# Reading a nanobody interface through side-chain swaps

The starting design is a nanobody that sits against the strands and adjoining loops of a lipocalin-like domain-containing protein from Flavobacteriaceae.

Target sequence: MNKKILFFLFGIVLLGCAKNNPEEQLEHLTGYWEIDRVEITEDSVINYKVNATVDYIEFDGEEGFRKKVKPQFDGSYKTSEDIEEISAQIENDSLRLHYKTPFDEWTETVISAEEDKFSVLNRDGKIYHYTKFTSLLDENEEEK

Starting nanobody: EVQLVESGGGLVQAGGSLRLSCVASGIDISNNIMAWYRQPPGNERDWVATILNGVPVYADSVKGRFTVSRDNAKNTLYLQMNSLEPEDTATYYCWDYNNKIWGQGTLVTVSS

A model of the two together, with the target as the first chain:
């Protein structure tokens, strides 16, 4: 029986497939990230090609932190003591990241987050796009 | 045809209120990142407010006085402007981040 018509009848259109949901977005945020670009309007985009520092984000449940790290040639990371505390909350079907330091507090809203990239709407009205950072020496680490 | 059309501008006394509308046609803005910008006479365009999934973000200069909102049934973005000041005088533009389109603008003049 060589009828392939069944493939044509499998036309289930998943209208309204939401962007990845906030809980799924949160699961992607732990890791090392570098800024790719900052989007302001169609004719005002700041692109980043080489970054001396990388953002490390870690979550344990809904609580986490972000800090700047400098990848070294030996695969290690030079860190600072400046840590931004993060509290994740879901409001109006959006993942919101509440940052706190001794000097400031602000909120970013996650637009999308996937295994290798994420984007946020910052309090300054700009869209920050990040890509996953992988050092050449990371291939020797045990994957989790 | 895809377009954004602003309306609701006009002349208002300081301390007054206006509500701007941005009606979208040819596109559905329900899940888009939508923003208001304004251009004061003789000046560059300034960011006012952005809304994503019902979450608003405001420029410091308008925080507490302006409210951005969206009515998905009417495919319309709103800007409620209260406690208007002469410095709010500008042409106000609607921006759709997803489709990369501007509206034509609506003029707001705040007299002292």
């Amino acid at each position: 029986m060589n009828k392939k018509i069944l493939f044509f009848l499998f036309g289930i259109v998943l209208l309204g497939c939401a962007k990845n949901n906030p809980e799924e977005q949160l699961e992607h945020l732990t890791g090392y990230w570098e800024i790719d670009r900052v989007e302001i309007t169609e004719d005002s985009v700041i692109n980043y090609k080489v970054n001396a520092t990388v953002d490390y984000i870690e979550f344990d449940g809904e609580e986490g932190f972000r800090k700047k790290v400098k990848p070294q040639f030996d695969g290690s990371y030079k860190t600072s003591e400046d840590i931004e505390e993060i509290s994740a909350q879901i409001e109006n079907d959006s993942l919101r990241l509440h940052y706190k330091t001794p000097f400031d507090e602000w909120t970013e809203t996650v637009i999308s987050a996937e295994e290798d990239k994420f984007s946020v709407l910052n309090r300054d009205g700009k869209i920050y796009h990040y890509t996953k950072f992988t050092s050449l020496l990371d291939e020797n680490e045990e994957e989790k | 045809e895809v377009q954004l059309v602003e309306s609701g501008g006009g002349l208002v006394q300081a301390g007054g209120s206006l509500r701007l509308s941005c009606v979208a046609s040819g596109i559905d803005i329900s899940n888009n990142i939508m923003a208001w910008y304004r251009q004061p006479p003789g000046n560059e365009r300034d960011w006012v407010a952005t809304i994503l999934n019902g979450v608003p973000v405001y420029a410091d200069s308008v925080k507490g006085r302006f409210t951005v909102s969206r009515d998905n049934a009417k495919n319309t973005l709103y800007l409620q402007m209260n406690s208007l000041e002469p410095e709010d005088t500008a042409t106000y533009y609607c921006w759709d981040y997803n489709n990369k389109i501007w509206g034509q603008g609506t003029l707001v003049t705040v007299s002292s």

Residues are numbered sequentially along each chain, not by an antibody scheme. All structures and outcomes here are computed by a predictive model, and none is measured in an assay.

The nanobody's Ile33 in CDR1 and Thr50, Leu52 and Val57 in CDR2 cover a largely nonpolar target patch formed by Thr109, Ile111 and Leu121. Nearby, its Asn53 hydrogen-bonds to target Ser94, and its Val55 rests on target Arg96. In CDR3, Trp95 lies against target Thr41 and Glu42, Tyr97 meets target Ile127, and Lys100 forms a salt bridge with target Glu39. The framework contributes Tyr37, Trp47 and Trp102.

Each step alters the current lead, the best design so far.

## Step 1: I33L/N53D/G54N/K100N

On this prediction, I33L/N53D/G54N/K100N would make binding much weaker. The binder's Leu33 still touches target Ile111, Asp53 keeps the hydrogen bond to target Ser94, and Asn54 settles against target Asn92. However, Asn100 in CDR3 cannot maintain the salt bridge to target Glu39, and Asp53 brings negative charge near target Asp93. Either could be costly, but the combined swaps cannot be separated.

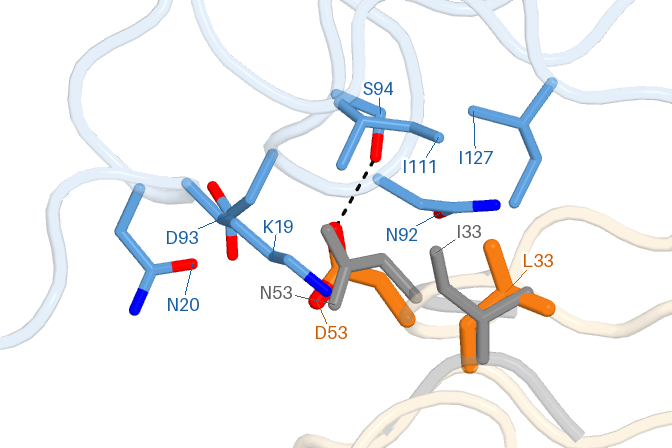
N53D and I33L are shown near target Asp93, Ser94 and Ile111, with old side chains gray, new ones orange and target residues blue. Dashes in these pictures mark polar contacts in a single prediction; the discussion ignores those that don't recur across predictions.

## Step 2: I33M/T50H/L52T/Y97N

What is modeled here is I33M/T50H/L52T/Y97N, and it appears to impair binding severely. The variant has no reliable placement on the target. The replaced side chains cover target Thr109, Ile111, Leu121 and Ile127, so a loss of nonpolar fit is plausible, though no single swap can be blamed.

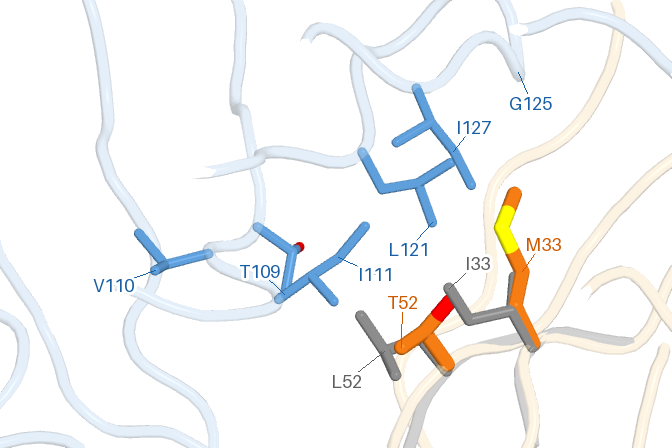
L52T and I33M are laid onto the earlier pose near target Thr109, Ile111 and Leu121.

## Step 3: N31R

The N31R variant is predicted to bind about the same. The binder's Asn31, in CDR1, only grazes target Lys19, and arginine finds no lasting partner. The position seems peripheral, and the starting design remains the current lead.

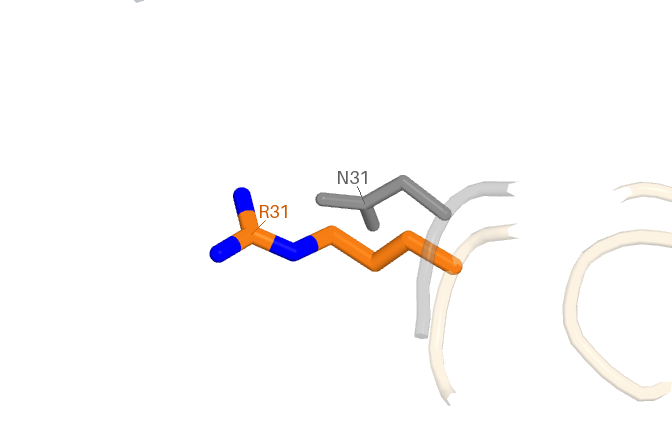
N31R is shown with no target residue close enough to draw.

## Step 4: L52K

For the L52K variant, the modeled interface binds far worse. The binder's Leu52 spans target Thr109, Ile111 and Leu121, whereas lysine leaves the complex without a dependable arrangement. Burying a charge among such side chains means stripping away its water with little compensation, which probably explains the loss.

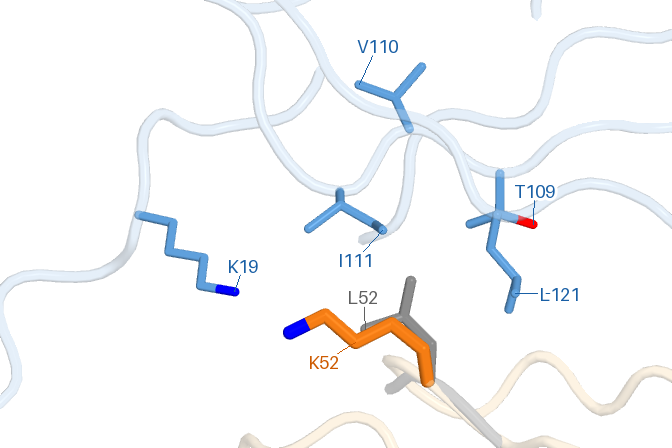
L52K is laid onto the earlier pose near target Thr109, Ile111 and Leu121.

## Step 5: I33V

Taken alone, I33V is expected to bind less tightly than the current lead. The binder's Val33 still reaches target Ile111, but framework Trp102 loses its contact with target Thr41. Valine is one carbon shorter than isoleucine, so a poorer fit may shift how the nanobody sits.

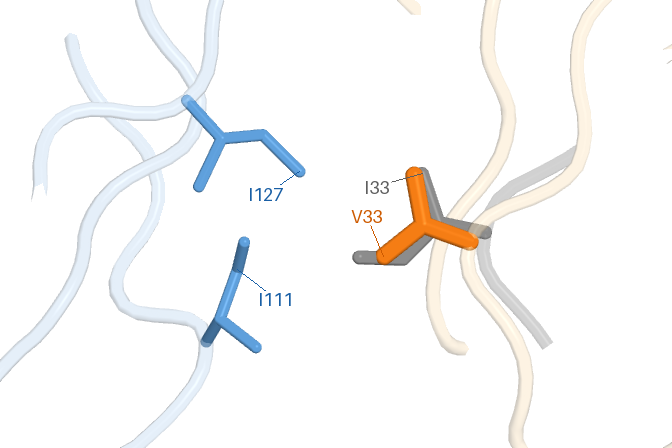
I33V is shown beside target Ile111 and Ile127.

## Step 6: I33Y/V55T/V57I/Y97S

On this prediction, I33Y/V55T/V57I/Y97S would weaken binding greatly. The model cannot place the variant with confidence. Tyrosine adds bulk against target Ile111, serine removes the ring that covers target Ile127, and the CDR2 swaps alter the surface facing target Arg96 and Leu121. Their separate effects are unresolved.

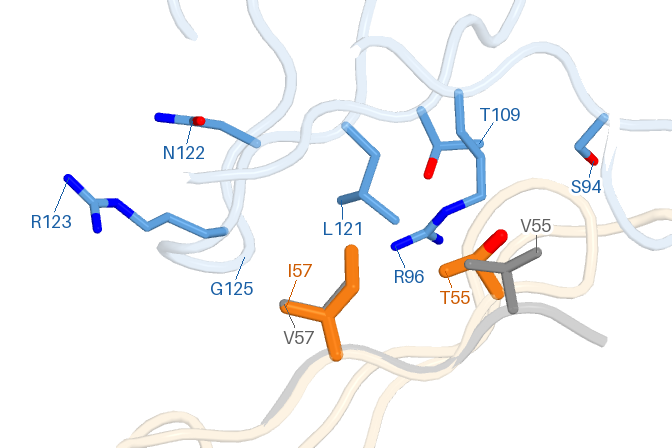
V55T and V57I are laid onto the earlier pose near target Arg96, Leu121 and Arg123.

## Step 7: N53T

The swap modeled here is N53T, and it appears to impair binding. The binder's Asn53 hydrogen-bonds to target Ser94, while threonine merely brushes that residue and target Asn20. Threonine is also polar, but its shorter, branched side chain may hold the hydroxyl in the wrong place.

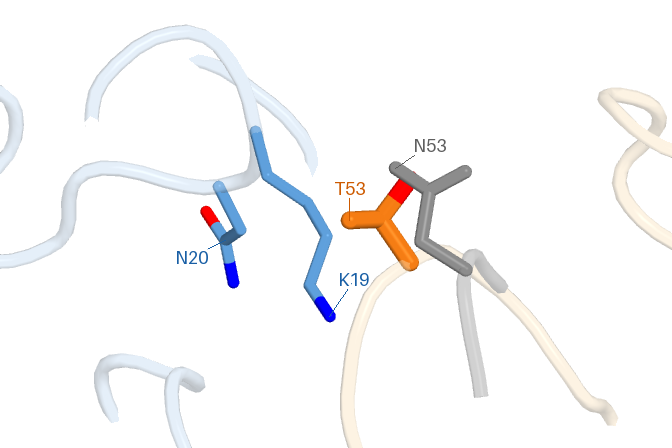
N53T is shown near target Lys19 and Asn20, with the old binder laid onto the new pose.

## Step 8: V55T

The V55T variant is predicted to bind better. Threonine has nearly the shape of valine and keeps the contact with target Arg96, while adding hydrogen bonds to target Ser94 and the backbone of target Glu91. CDR2 also readjusts: the Leu52 backbone bonds to target Ser94, Asn53 gives up its own bond there, and Val57 leaves target Arg123. The new polar contacts apparently outweigh these losses.

V55T becomes the current lead. Its appearance in step 6 shows how a group of swaps can conceal a useful one.

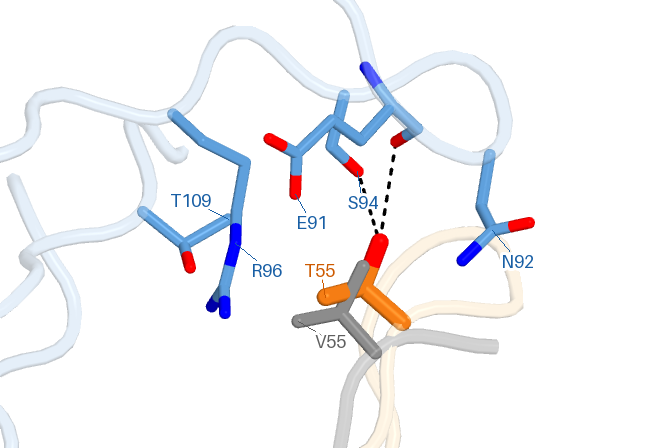
V55T is shown among target Glu91, Ser94 and Arg96.

## Step 9: I33F

For the I33F variant, the computed interface binds worse. The binder's Phe33 retains contact with target Ile111, but Thr55 moves off target Arg96, toward Ser94 and the Asn92 backbone. Since smaller valine also fares worse, position 33 seems sensitive to shape as well as hydrophobicity.

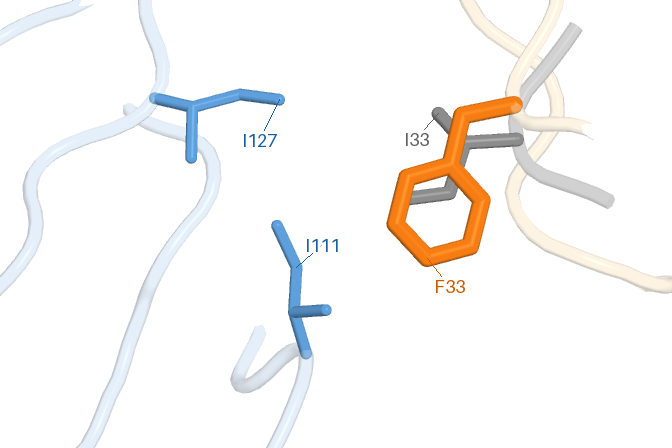
I33F is shown beside target Ile111 and Ile127.

## Step 10: I33F/G54L/Y97T/K100N

As a group, I33F/G54L/Y97T/K100N is expected to bind far less tightly than the current lead. No trustworthy complex emerges. I33F is already unfavorable alone, and Y97T removes a ring that, in this lead, touches target Ile127 and hydrogen-bonds to target Glu39. The binder's Gly54 and Lys100 make only faint contact here, and the cost of replacing them is unknown.

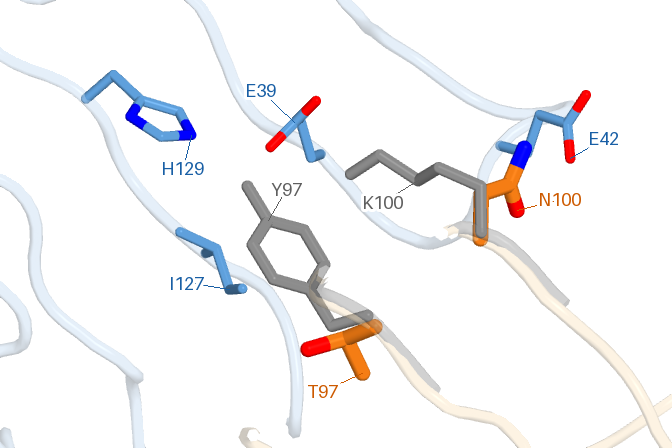
Y97T and K100N are laid onto the earlier pose near target Glu39, Glu42 and Ile127.

## Step 11: Y97H

On this prediction, Y97H would make binding essentially no different. Histidine preserves both the hydrogen bond to target Glu39 and the contact with target Ile127, although the binder's Leu52 backbone loses its bond to target Ser94. A smaller ring seems adequate, but the swap is not carried forward.

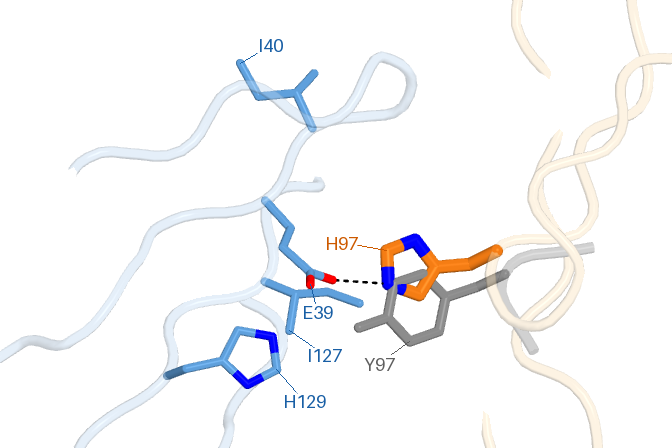
Y97H is shown near target Glu39 and Ile127.

## Step 12: Y97W

What is modeled next is Y97W, and it appears to enhance binding. Tryptophan gives up the hydrogen bond to target Glu39 but still lies against Glu39 and Ile127, and extends across target Ile40 and Thr41. Broader coverage by the fused ring probably more than repays the lost bond. The current lead now carries V55T/Y97W.

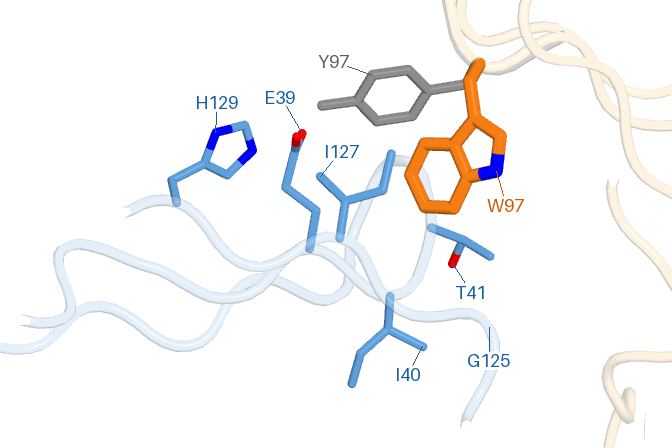
Y97W is shown against target Glu39, Ile40, Thr41 and Ile127.

## Step 13: L52D

The L52D variant is predicted to bind much worse. In the current lead, the binder's Leu52 rests on target Thr109 and Ile111, and its backbone bonds to target Ser94. With aspartate, the docking becomes uncertain. Together with L52K, this suggests that the patch accepts neither sign of charge.

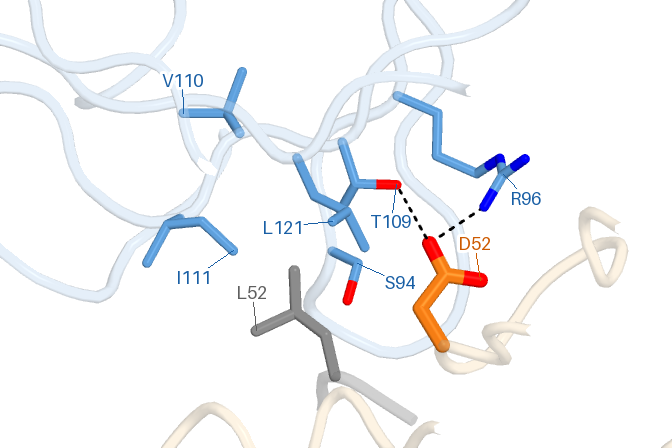
L52D is shown near target Thr109, Ile111 and Leu121.

## Step 14: I33T/L52S/N53D/T55M

For I33T/L52S/N53D/T55M, the modeled interface binds far worse, and its geometry is unreliable. Threonine and serine replace the nonpolar side chains on target Ile111, aspartate adds charge near target Asp93, and methionine removes the hydroxyl that serves target Glu91 and Ser94. Any of these could contribute.

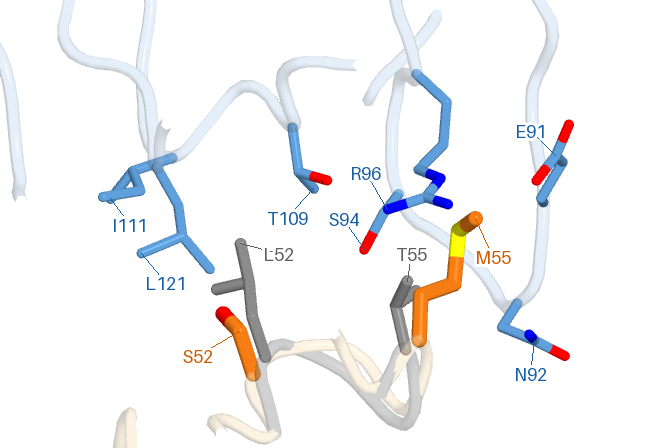
T55M and L52S are laid onto the earlier pose near target Glu91, Ser94, Arg96 and Ile111.

## Step 15: N32D/G54N/T55V/P56K

Taken together, N32D/G54N/T55V/P56K is expected to bind more tightly than the current lead. The binder's Asn54 nestles against target Asn92, forms a backbone-to-backbone hydrogen bond with it, and also bonds to target Asp93. The restored Val55 loses threonine's hydrogen bonds but touches target Arg96 and Thr109. Neither Asp32 nor Lys56 makes steady contact.

Elsewhere in CDR2, Asn53 bonds to target Ser94 and the Asp93 backbone, and Leu52 regains target Leu121 as Val57 leaves it. This network may make the hydroxyl at position 55 unnecessary. No swap earns individual credit, however, and G54N also appears in the unfavorable step 1. The whole set enters the current lead.

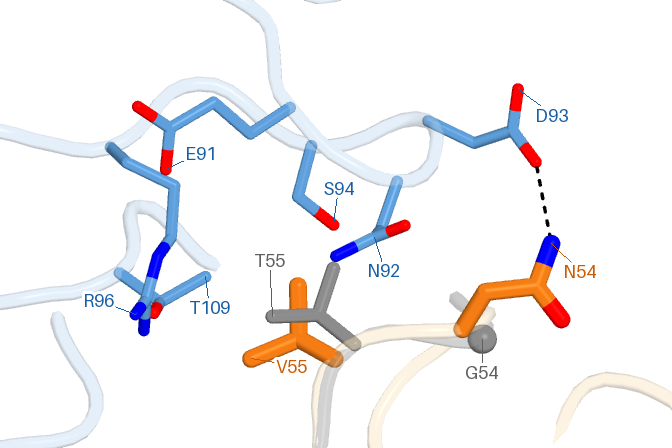
T55V and G54N are shown near target Asn92, Asp93, Arg96 and Thr109.

## Step 16: L52Y

On this prediction, L52Y would make binding much weaker. Tyrosine keeps the contact with target Ile111 but loses those that leucine makes with target Thr109 and Leu121. Even an uncharged replacement is costly, probably because a long, flat ring fits this patch poorly.

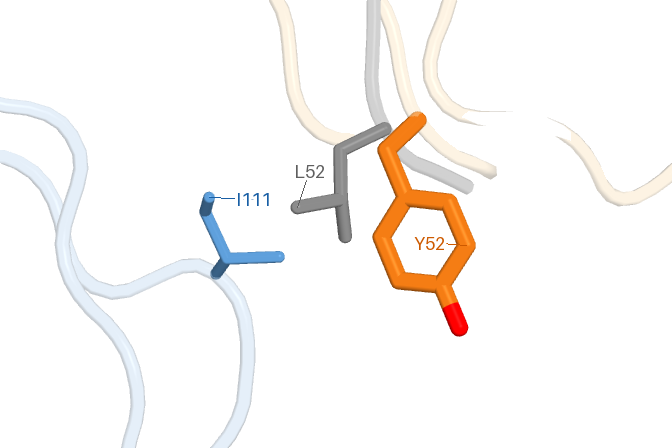
L52Y is shown beside target Ile111, with the old binder laid onto the new pose.

## The resulting design

The best design comes from step 15 and differs from the start by N32D/G54N/P56K/Y97W. It is predicted to bind far better than the starting nanobody, and its interface is modeled with confidence.

Final sequence: EVQLVESGGGLVQAGGSLRLSCVASGIDISNDIMAWYRQPPGNERDWVATILNNVKVYADSVKGRFTVSRDNAKNTLYLQMNSLEPEDTATYYCWDWNNKIWGQGTLVTVSS

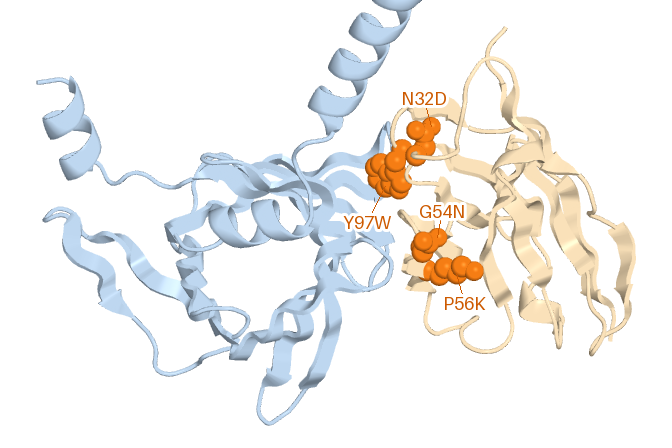
The final complex shows the target in pale blue, the binder in pale orange and side chains that differ from the start as orange spheres.

## What this target wants

The predictions favor closely fitting aliphatic side chains on the target's Thr109, Ile111 and Leu121 patch, particularly leucine at binder position 52 and isoleucine at 33. At binder position 97 they favor a broad aromatic ring spanning target Glu39, Ile40, Thr41 and Ile127.

Along the target's Glu91 to Ser94 stretch, they favor neutral hydrogen-bonding groups, supplied either by binder Thr55 or, in the best design, by Asn53 and Asn54 alongside Val55. That design also keeps the binder's Lys100 salt bridge to target Glu39 and the contacts of Tyr37, Trp47, Thr50, Val57, Trp95 and Trp102, none of which is tested alone.

The swaps to avoid, on these predictions, are lysine, aspartate or tyrosine at binder position 52, valine or phenylalanine at 33, and threonine at 53.